A binder for this site on an HMA domain-containing protein from a Nitrospirota bacterium has a mixed surface to satisfy: arginines and acidic side chains lie among nonpolar ones, spread over strands and loops. Every structure here is computed, as is every judgment of whether a swap helps, hurts or preserves binding.

Target: MALTVGLAVFQPAGASHAAMERVPVMLTGPGCDTHENELSKALLTLQGVNAAHFHRIPDHVLVDITVGMITPEELVQHLNTAATSWQCRAEIMQSCITAPPAPQTRKDAP

Starting 65-residue minibinder: SEAYLYYASRYLNPEQRRLYEEFLPEFLREQERRGFAPLEGKSDLDKADAVAGQFIRWLRRRRAQ

The predicted pose of the binder on its target:
Amino acid sequence: MALTVGLAVFQPAGASHAAMERVPVMLTGPGCDTHENELSKALLTLQGVNAAHFHRIPDHVLVDITVGMITPEELVQHLNTAATSWQCRAEIMQSCITAPPAPQTRKDAP
Amino acid sequence: SEAYLYYASRYLNPEQRRLYEEFLPEFLREQERRGFAPLEGKSDLDKADAVAGQFIRWLRRRRAQ
Repeated sequence: MALTVGLAVFQPAGASHAAMERVPVMLTGPGCDTHENELSKALLTLQGVNAAHFHRIPDHVLVDITVGMITPEELVQHLNTAATSWQCRAEIMQSCITAPPAPQTRKDAP
Repeated sequence: SEAYLYYASRYLNPEQRRLYEEFLPEFLREQERRGFAPLEGKSDLDKADAVAGQFIRWLRRRRAQ
């Protein structure tokens, strides 16, 4: 019987590891800038949060999460539990879905 | 062009997105003329974030004038 190992077309193994989503979270309130370090720490303590990027988009923090470990709604609930004492409120921009990262880009393409 | 320009539009609210579609070429020309922030070495998500953030700041400056 011939082996067909070279036709590994049925290997969805890459799908199980670290599907990542970047969630845009809108921040409202005067304490959001003042307590940015505390907000960052609160986010990064959550299981499933891999990174928090402030100041890339005005009035937002962009949060990288592992899909399946935490949902955007859970993320915002936990953040607001801490943020309210700092006069900062977090909300998800409606049901925007962050596209997954592209696997490759050519840097000298222009 | 690049996929990151499409991803950037996904971070914009509907009003900003319309303006993005209309004014993106002018925005890009101005960024290039100013020699502002090359995107080399960044992932598509990081490029998209940068474009979206800079575009919103650009719009705010235009509305203030």

Each mutant is made from the running best, and its swaps are dropped unless stated otherwise. Swapped residues are the binder's, and the residues they touch are the target's.

The first mutant combines Asn13→Ser, at a loop residue that grazes Met93, with Ile56→Tyr, at a helix 3 residue resting on Pro58. The thing to know about this pair is that it greatly weakens predicted binding. No reliable pose emerges. Tyrosine may be too bulky beside the proline, though neither swap is tested alone.

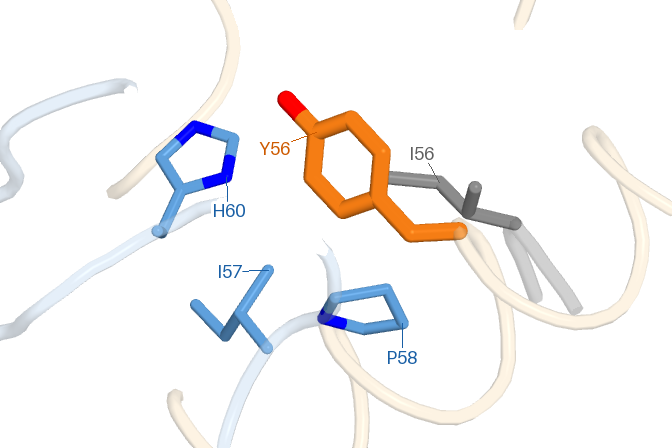
Ile56→Tyr near target Ile57, Pro58 and His60, with the old side chain gray, the new one orange and target residues blue. Throughout, dashed lines are the polar contacts of just the one model drawn; only those that persist from model to model count as bonds in the text.

Leu45→Tyr, Asp46→Arg, Ala52→Phe and Gly53→Trp all fall in helix 3. Leu45 touches Arg22 and Pro101, Asp46 forms salt bridges with Arg22 and Arg56, Ala52 meets Ile57, and Gly53 skims that residue's loop. Carrying these, the binder is predicted to be far weaker and cannot be placed with confidence. Charge repulsion and crowding are both plausible causes.

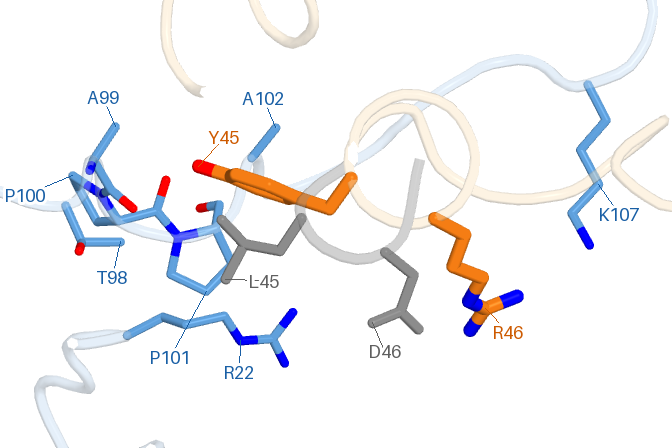
Asp46→Arg and Leu45→Tyr laid onto the earlier pose, near target Arg22 and Pro101.

Next come Tyr7→Leu, Leu45→Thr, Asp49→His and Ala52→Ser. Tyr7, in helix 1, touches Ala99, while Asp49 pairs with both arginines and lies against Leu62. Versus the running best, this mutant is predicted to be much the weaker binder. Its placement is uncertain, perhaps because it gives up a negative charge along with nonpolar surface.

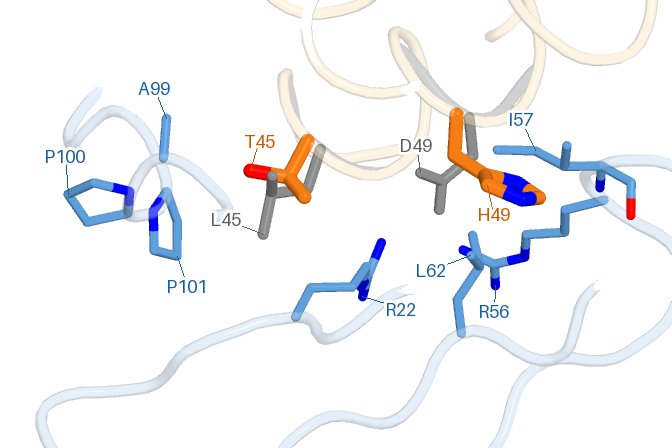
Asp49→His and Leu45→Thr on the earlier pose, near target Arg22, Arg56 and Leu62.

Arg10→Lys changes a helix 1 residue that brushes Cys96 and Ile97, and Ala52→Met lengthens the side chain on Ile57. Predicted binding verdict: greatly improved, so both swaps join the running best. In a shifted pose, Lys10 forms a salt bridge with Glu21 and Met52 lies on Ile57. Binder Tyr11 leaves Ile57 to hydrogen-bond with Glu21 and cover Ile92 and Met93. The gain may come from this reseating, which neither swap can claim alone.

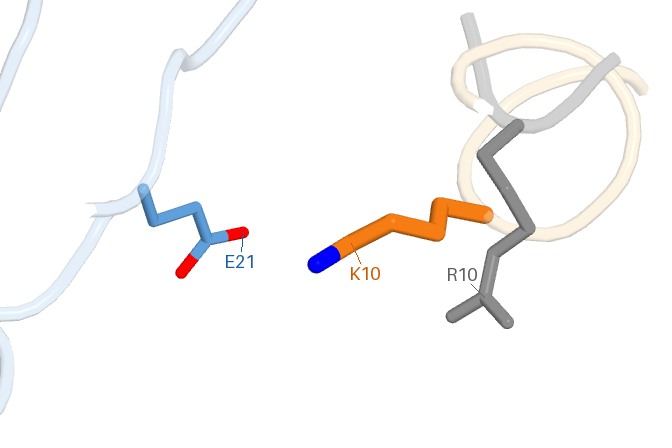
Arg10→Lys and target Glu21, with the old binder laid onto the new pose.

Tyr7→Phe, Lys10→Tyr, Tyr11→Lys and Leu45→Gln follow. Tyr7 now rests on Pro24 and Ile57, Lys10 and Tyr11 hold Glu21, and Leu45 meets Met20 and Arg22. The thing to know is that this set sharply weakens the modelled interaction. The binder moves, Gln45 stays on Arg22, and the other three make little contact, suggesting that helix 1 loses its grip.

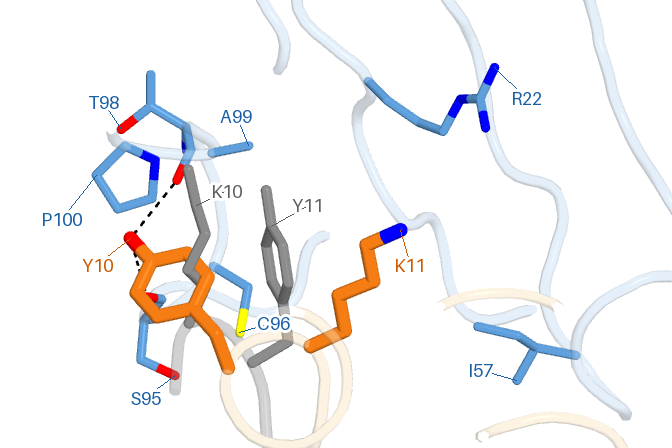
Tyr11→Lys and Lys10→Tyr in the new pose, with target Arg22, Ile57 and Cys96.

Another mutant carries Tyr6→Gln, Lys10→Arg, Gln16→Thr and Arg60→His. Tyr6 hydrogen-bonds to the Arg22 backbone, Gln16 in helix 2 grazes Gln94, and Lys10 and Arg60 pair with Glu21 and Asp59 respectively. With these swaps, the binder is expected to be far weaker. It finds no dependable pose. Mostly neutral histidine may be a poor partner for Asp59.

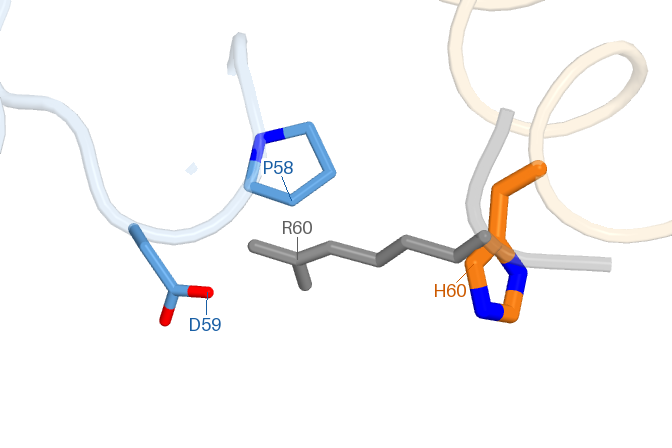
Arg60→His on the earlier pose, beside target Pro58 and Asp59.

Asp46→Met replaces an acid paired with Arg22 and Arg56, and Arg57→Lys alters a helix 3 contact with Pro58. Against the running best, this is predicted to be by far the weaker binder. No pose is convincing, and methionine's inability to form salt bridges is the likelier explanation.

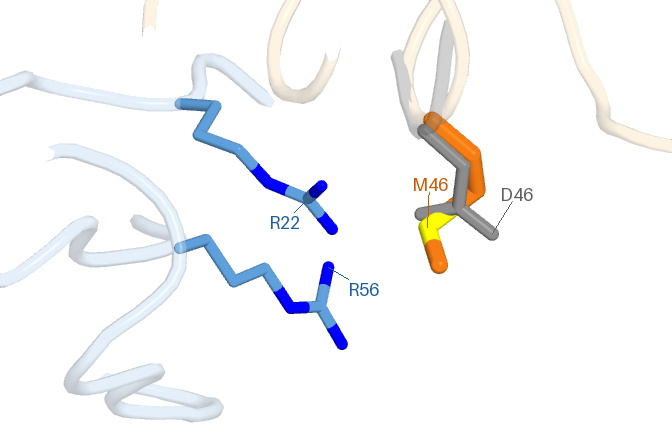
Asp46→Met on the earlier pose, facing target Arg22 and Arg56.

Asn13→Ser and Ile56→Tyr return on the current running best, where Asn13 skims Gln94 and Ile56 still sits on Pro58. Computed binding verdict: much worsened. The pose is again unresolved, consistent with crowding by the tyrosine.

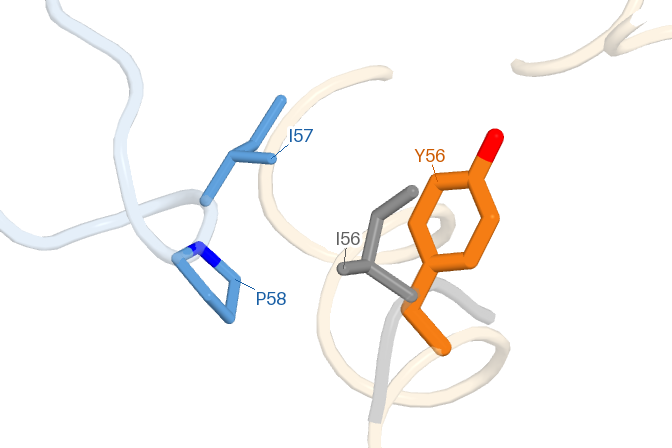
Ile56→Tyr on the earlier pose, beside target Ile57 and Pro58.

Tyr11→Pro and Leu12→Pro arrive with Leu45→Met and Arg57→Leu. Tyr11 engages Glu21, Pro24, Ile92 and Met93, loop residue Leu12 brushes Met93, Leu45 covers Met20 and Arg22, and Arg57 touches Pro58. The thing to know here is that predicted binding drops steeply. The pose changes, with Met45 on Arg22 and Leu57 on Pro58, but the prolines touch almost nothing. They may distort the end of helix 1, besides removing its aromatic contact.

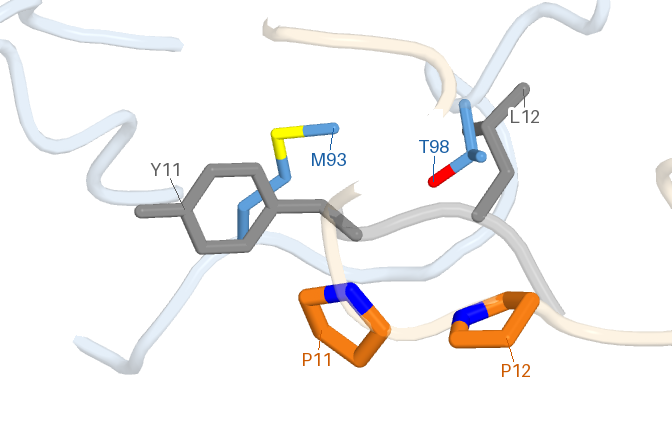
Tyr11→Pro and Leu12→Pro in the new pose, with target Met93 and Thr98.

Tyr6→Arg, Tyr7→Met, Lys10→Tyr and Asp49→Tyr alter helix 1 contacts with Glu21, Arg22, Pro24 and Ile57, plus an acid that bridges the target arginines. Carrying them, the binder is modelled as much weaker, without a trustworthy pose. A bulky neutral ring probably suits those arginines badly, although any of the swaps could contribute.

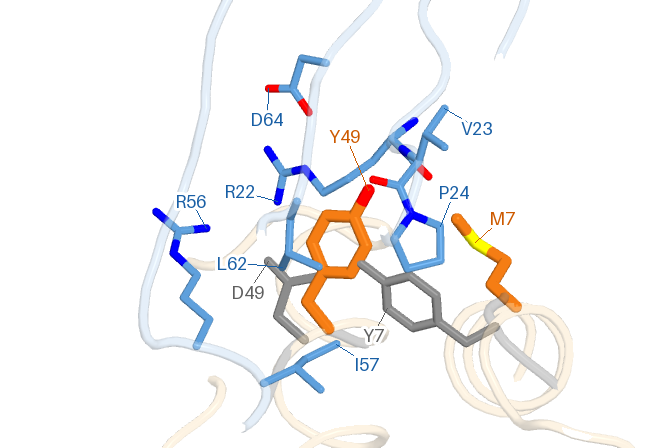
Asp49→Tyr and Tyr7→Met on the earlier pose, near target Arg22, Pro24 and Arg56.

Tyr11→Asn, Leu12→Met, Leu45→Ser and Arg60→Gln change two neighbors of Met93, the leucine on Met20 and Arg22, and the partner of Asp59. Versus the running best, this mutant is expected to bind far more weakly. Its position is unsettled, plausibly because it sheds both nonpolar surface and a charge pair.

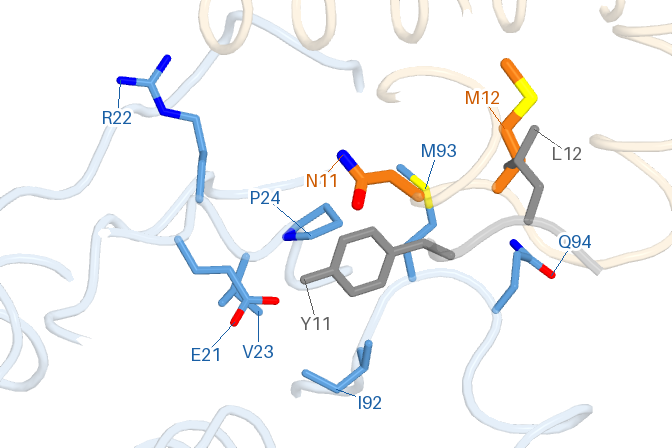
Tyr11→Asn and Leu12→Met on the earlier pose, near target Glu21, Pro24, Ile92 and Met93.

Tyr11→Ile, Asn13→Thr, Leu45→Gln and Gly53→Glu revisit the ring at Glu21 and the leucine on Met20, along with light contacts to Gln94 and the Arg56–Pro58 loop. Modelled binding verdict: greatly worsened. No firm pose results. Isoleucine cannot supply tyrosine's hydrogen bond, and glutamate may not fit where glycine does.

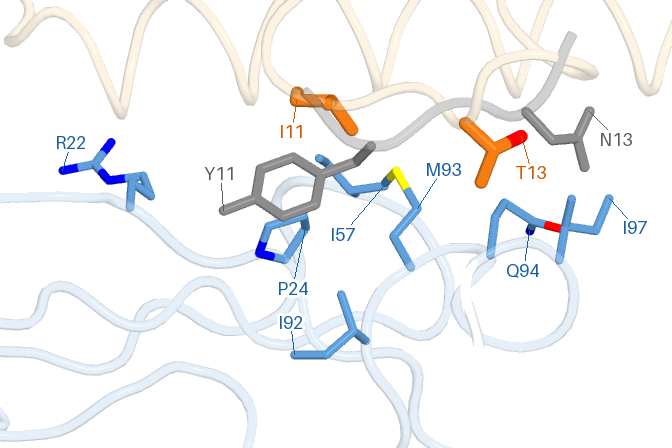
Tyr11→Ile and Asn13→Thr on the earlier pose, near target Pro24, Met93 and Gln94.

Glu2→Arg, Ala8→Tyr, Asn13→Ser and Pro38→Glu involve residues with no lasting target contact, apart from Asn13 grazing Gln94. The thing to know about these swaps is that they strengthen the predicted interaction, and all four enter the running best. Tyr8 reaches from helix 1 onto Pro24, Ile57 and Met93, and Ser13 forms a backbone-to-backbone hydrogen bond with Gln94, while Arg2 and Glu38 stay clear. Binder Tyr7 bonds to the Arg22 backbone, and binder Gln16 bonds to that of Cys96 and touches Ile97, although Lys10 loses its salt bridge. Covering the nonpolar patch is a plausible source of the gain. Serine's presence here also points to Tyr56 as the earlier problem.

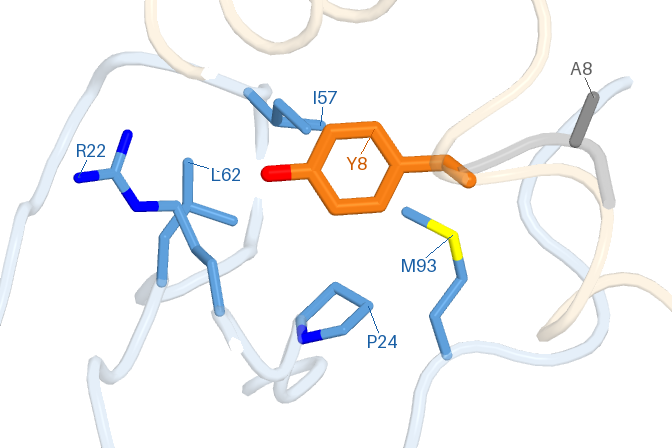
Ala8→Tyr in the new pose, among target Pro24, Ile57 and Met93.

Leu12→Arg changes a residue now settled against Met93, and Arg60→Leu changes the partner of Asp59. Carrying both, the binder is predicted to be far weaker. It cannot be reliably placed, perhaps because a charge now faces a nonpolar residue and a hydrocarbon faces an acid.

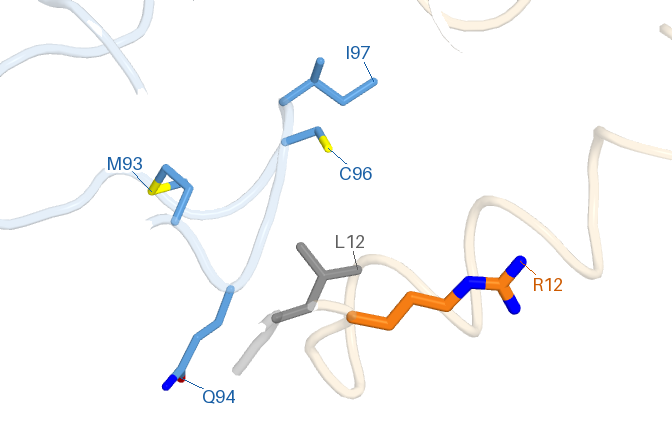
Leu12→Arg near target Met93, Gln94, Cys96 and Ile97.

In Arg2→Asn, Tyr8→Phe, Ser9→Leu and Met52→Ala, the contacting residues are Tyr8, on the Pro24 patch, and Met52, on Ile57. Beside the running best, this mutant is computed to be much the weaker binder. The pose slips: Ala52 still meets Ile57, but Phe8 disengages, and binder Tyr7 and Tyr11 lose their bonds to the Arg22 backbone. The Tyr8 hydroxyl or the bulk of Met52 may help seat helix 1.

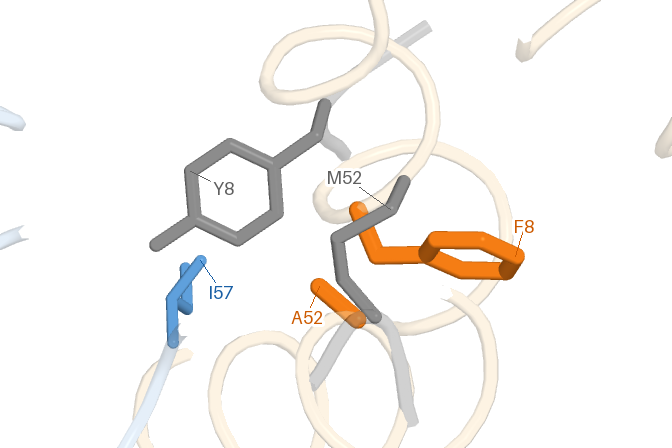
Tyr8→Phe and Met52→Ala in the new pose, with target Ile57.

Tyr7→Asp, Lys10→Tyr, Tyr11→Glu and Leu12→Phe replace both tyrosines bonded to the Arg22 backbone, a now unpaired lysine and the leucine on Met93. Predicted binding verdict: much worsened. The binder shifts, putting Tyr10 and Phe12 on Ile97, while the new acids make little contact and binder Ser13 and Gln16 lose hydrogen bonds. Acids likely suit neither the nonpolar patch nor nearby Glu21.

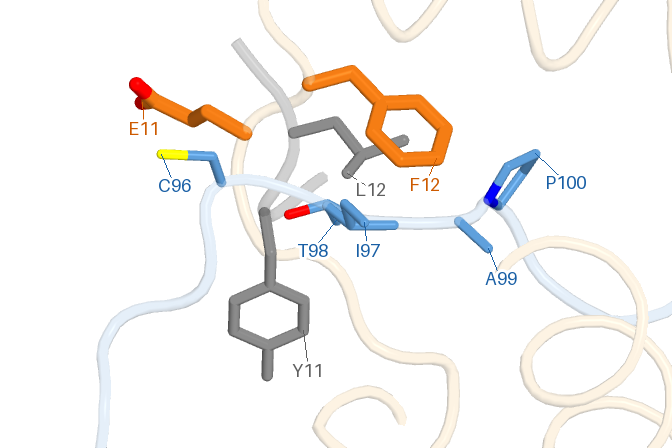
Tyr11→Glu and Leu12→Phe in the new pose, along target Cys96 to Pro100.

Leu45→His, Phe55→Met, Arg57→Tyr and Arg60→Ile run along helix 3. Leu45 covers Met20 and Arg22, Phe55 meets Ile97, Arg57 touches Pro58 and bonds to the His55 backbone, and Arg60 pairs with Asp59. The thing to know is that modelled binding falls a long way. No clear pose remains, possibly because both polar links and nonpolar fit suffer.

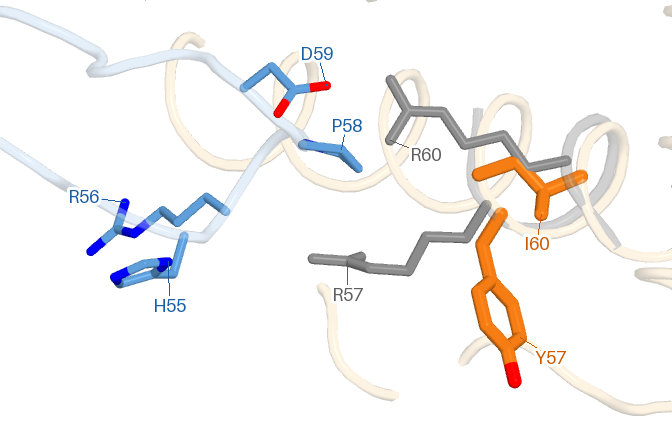
Arg60→Ile and Arg57→Tyr on the earlier pose, near target His55, Pro58 and Asp59.

Tyr7→His, Leu12→Ala, Phe55→Tyr and Leu59→Gln alter contacts with Arg22, Met93, Ile97 and Pro100 respectively. Carrying these, the binder is predicted to be weaker than the running best. Gln59 gains a hydrogen bond to the Thr98 backbone, but the other three make only glancing contact or none, and binder Tyr11 and Ser13 lose their hydrogen bonds. The new bond apparently does not repay those losses.

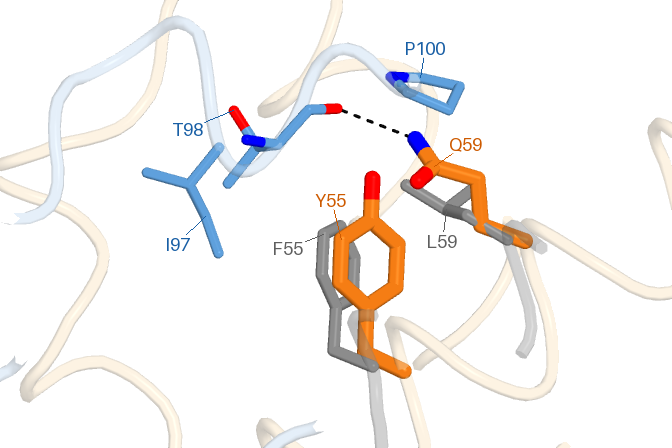
Leu59→Gln and Phe55→Tyr near target Ile97, Thr98 and Pro100.

The best design overall carries Glu2→Arg, Ala8→Tyr, Arg10→Lys, Asn13→Ser, Pro38→Glu and Ala52→Met. It is predicted to bind far better than the start, with a confidently modelled interface.

Final sequence: SRAYLYYYSKYLSPEQRRLYEEFLPEFLREQERRGFAELEGKSDLDKADAVMGQFIRWLRRRRAQ

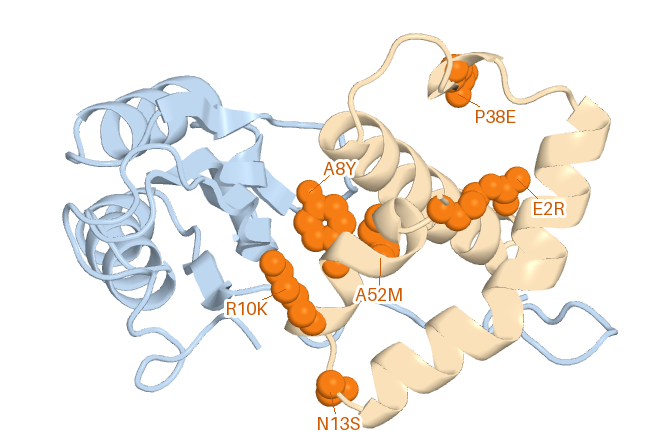
The final complex, with the target pale blue, the binder pale orange and side chains that differ from the start as orange spheres.

The predictions favor a binder that matches this target's charges with helix 3 and covers its nonpolar patch with helix 1, though every mutant changes several residues, so individual roles are inferred. Helix 3 does best with aspartates at 46 and 49 for target Arg22 and Arg56, and arginines at 57 and 60 for the His55 backbone and Asp59. Binder Leu45, Met52, Phe55, Ile56 and Leu59 supply the nonpolar contacts around them.

In helix 1, the favored side chains are tyrosines at 7, 8 and 11, which between them cover target Pro24, Ile57, Ile92 and Met93 and hydrogen-bond to Glu21 and the Arg22 backbone. Binder Leu12, Ser13 and Gln16 then follow the target loop from Met93 to Ile97. The predictions argue against breaking the helix 3 charge pairs, replacing those tyrosines, putting charge or proline at 11 or 12, and adding bulk at 53 or 56.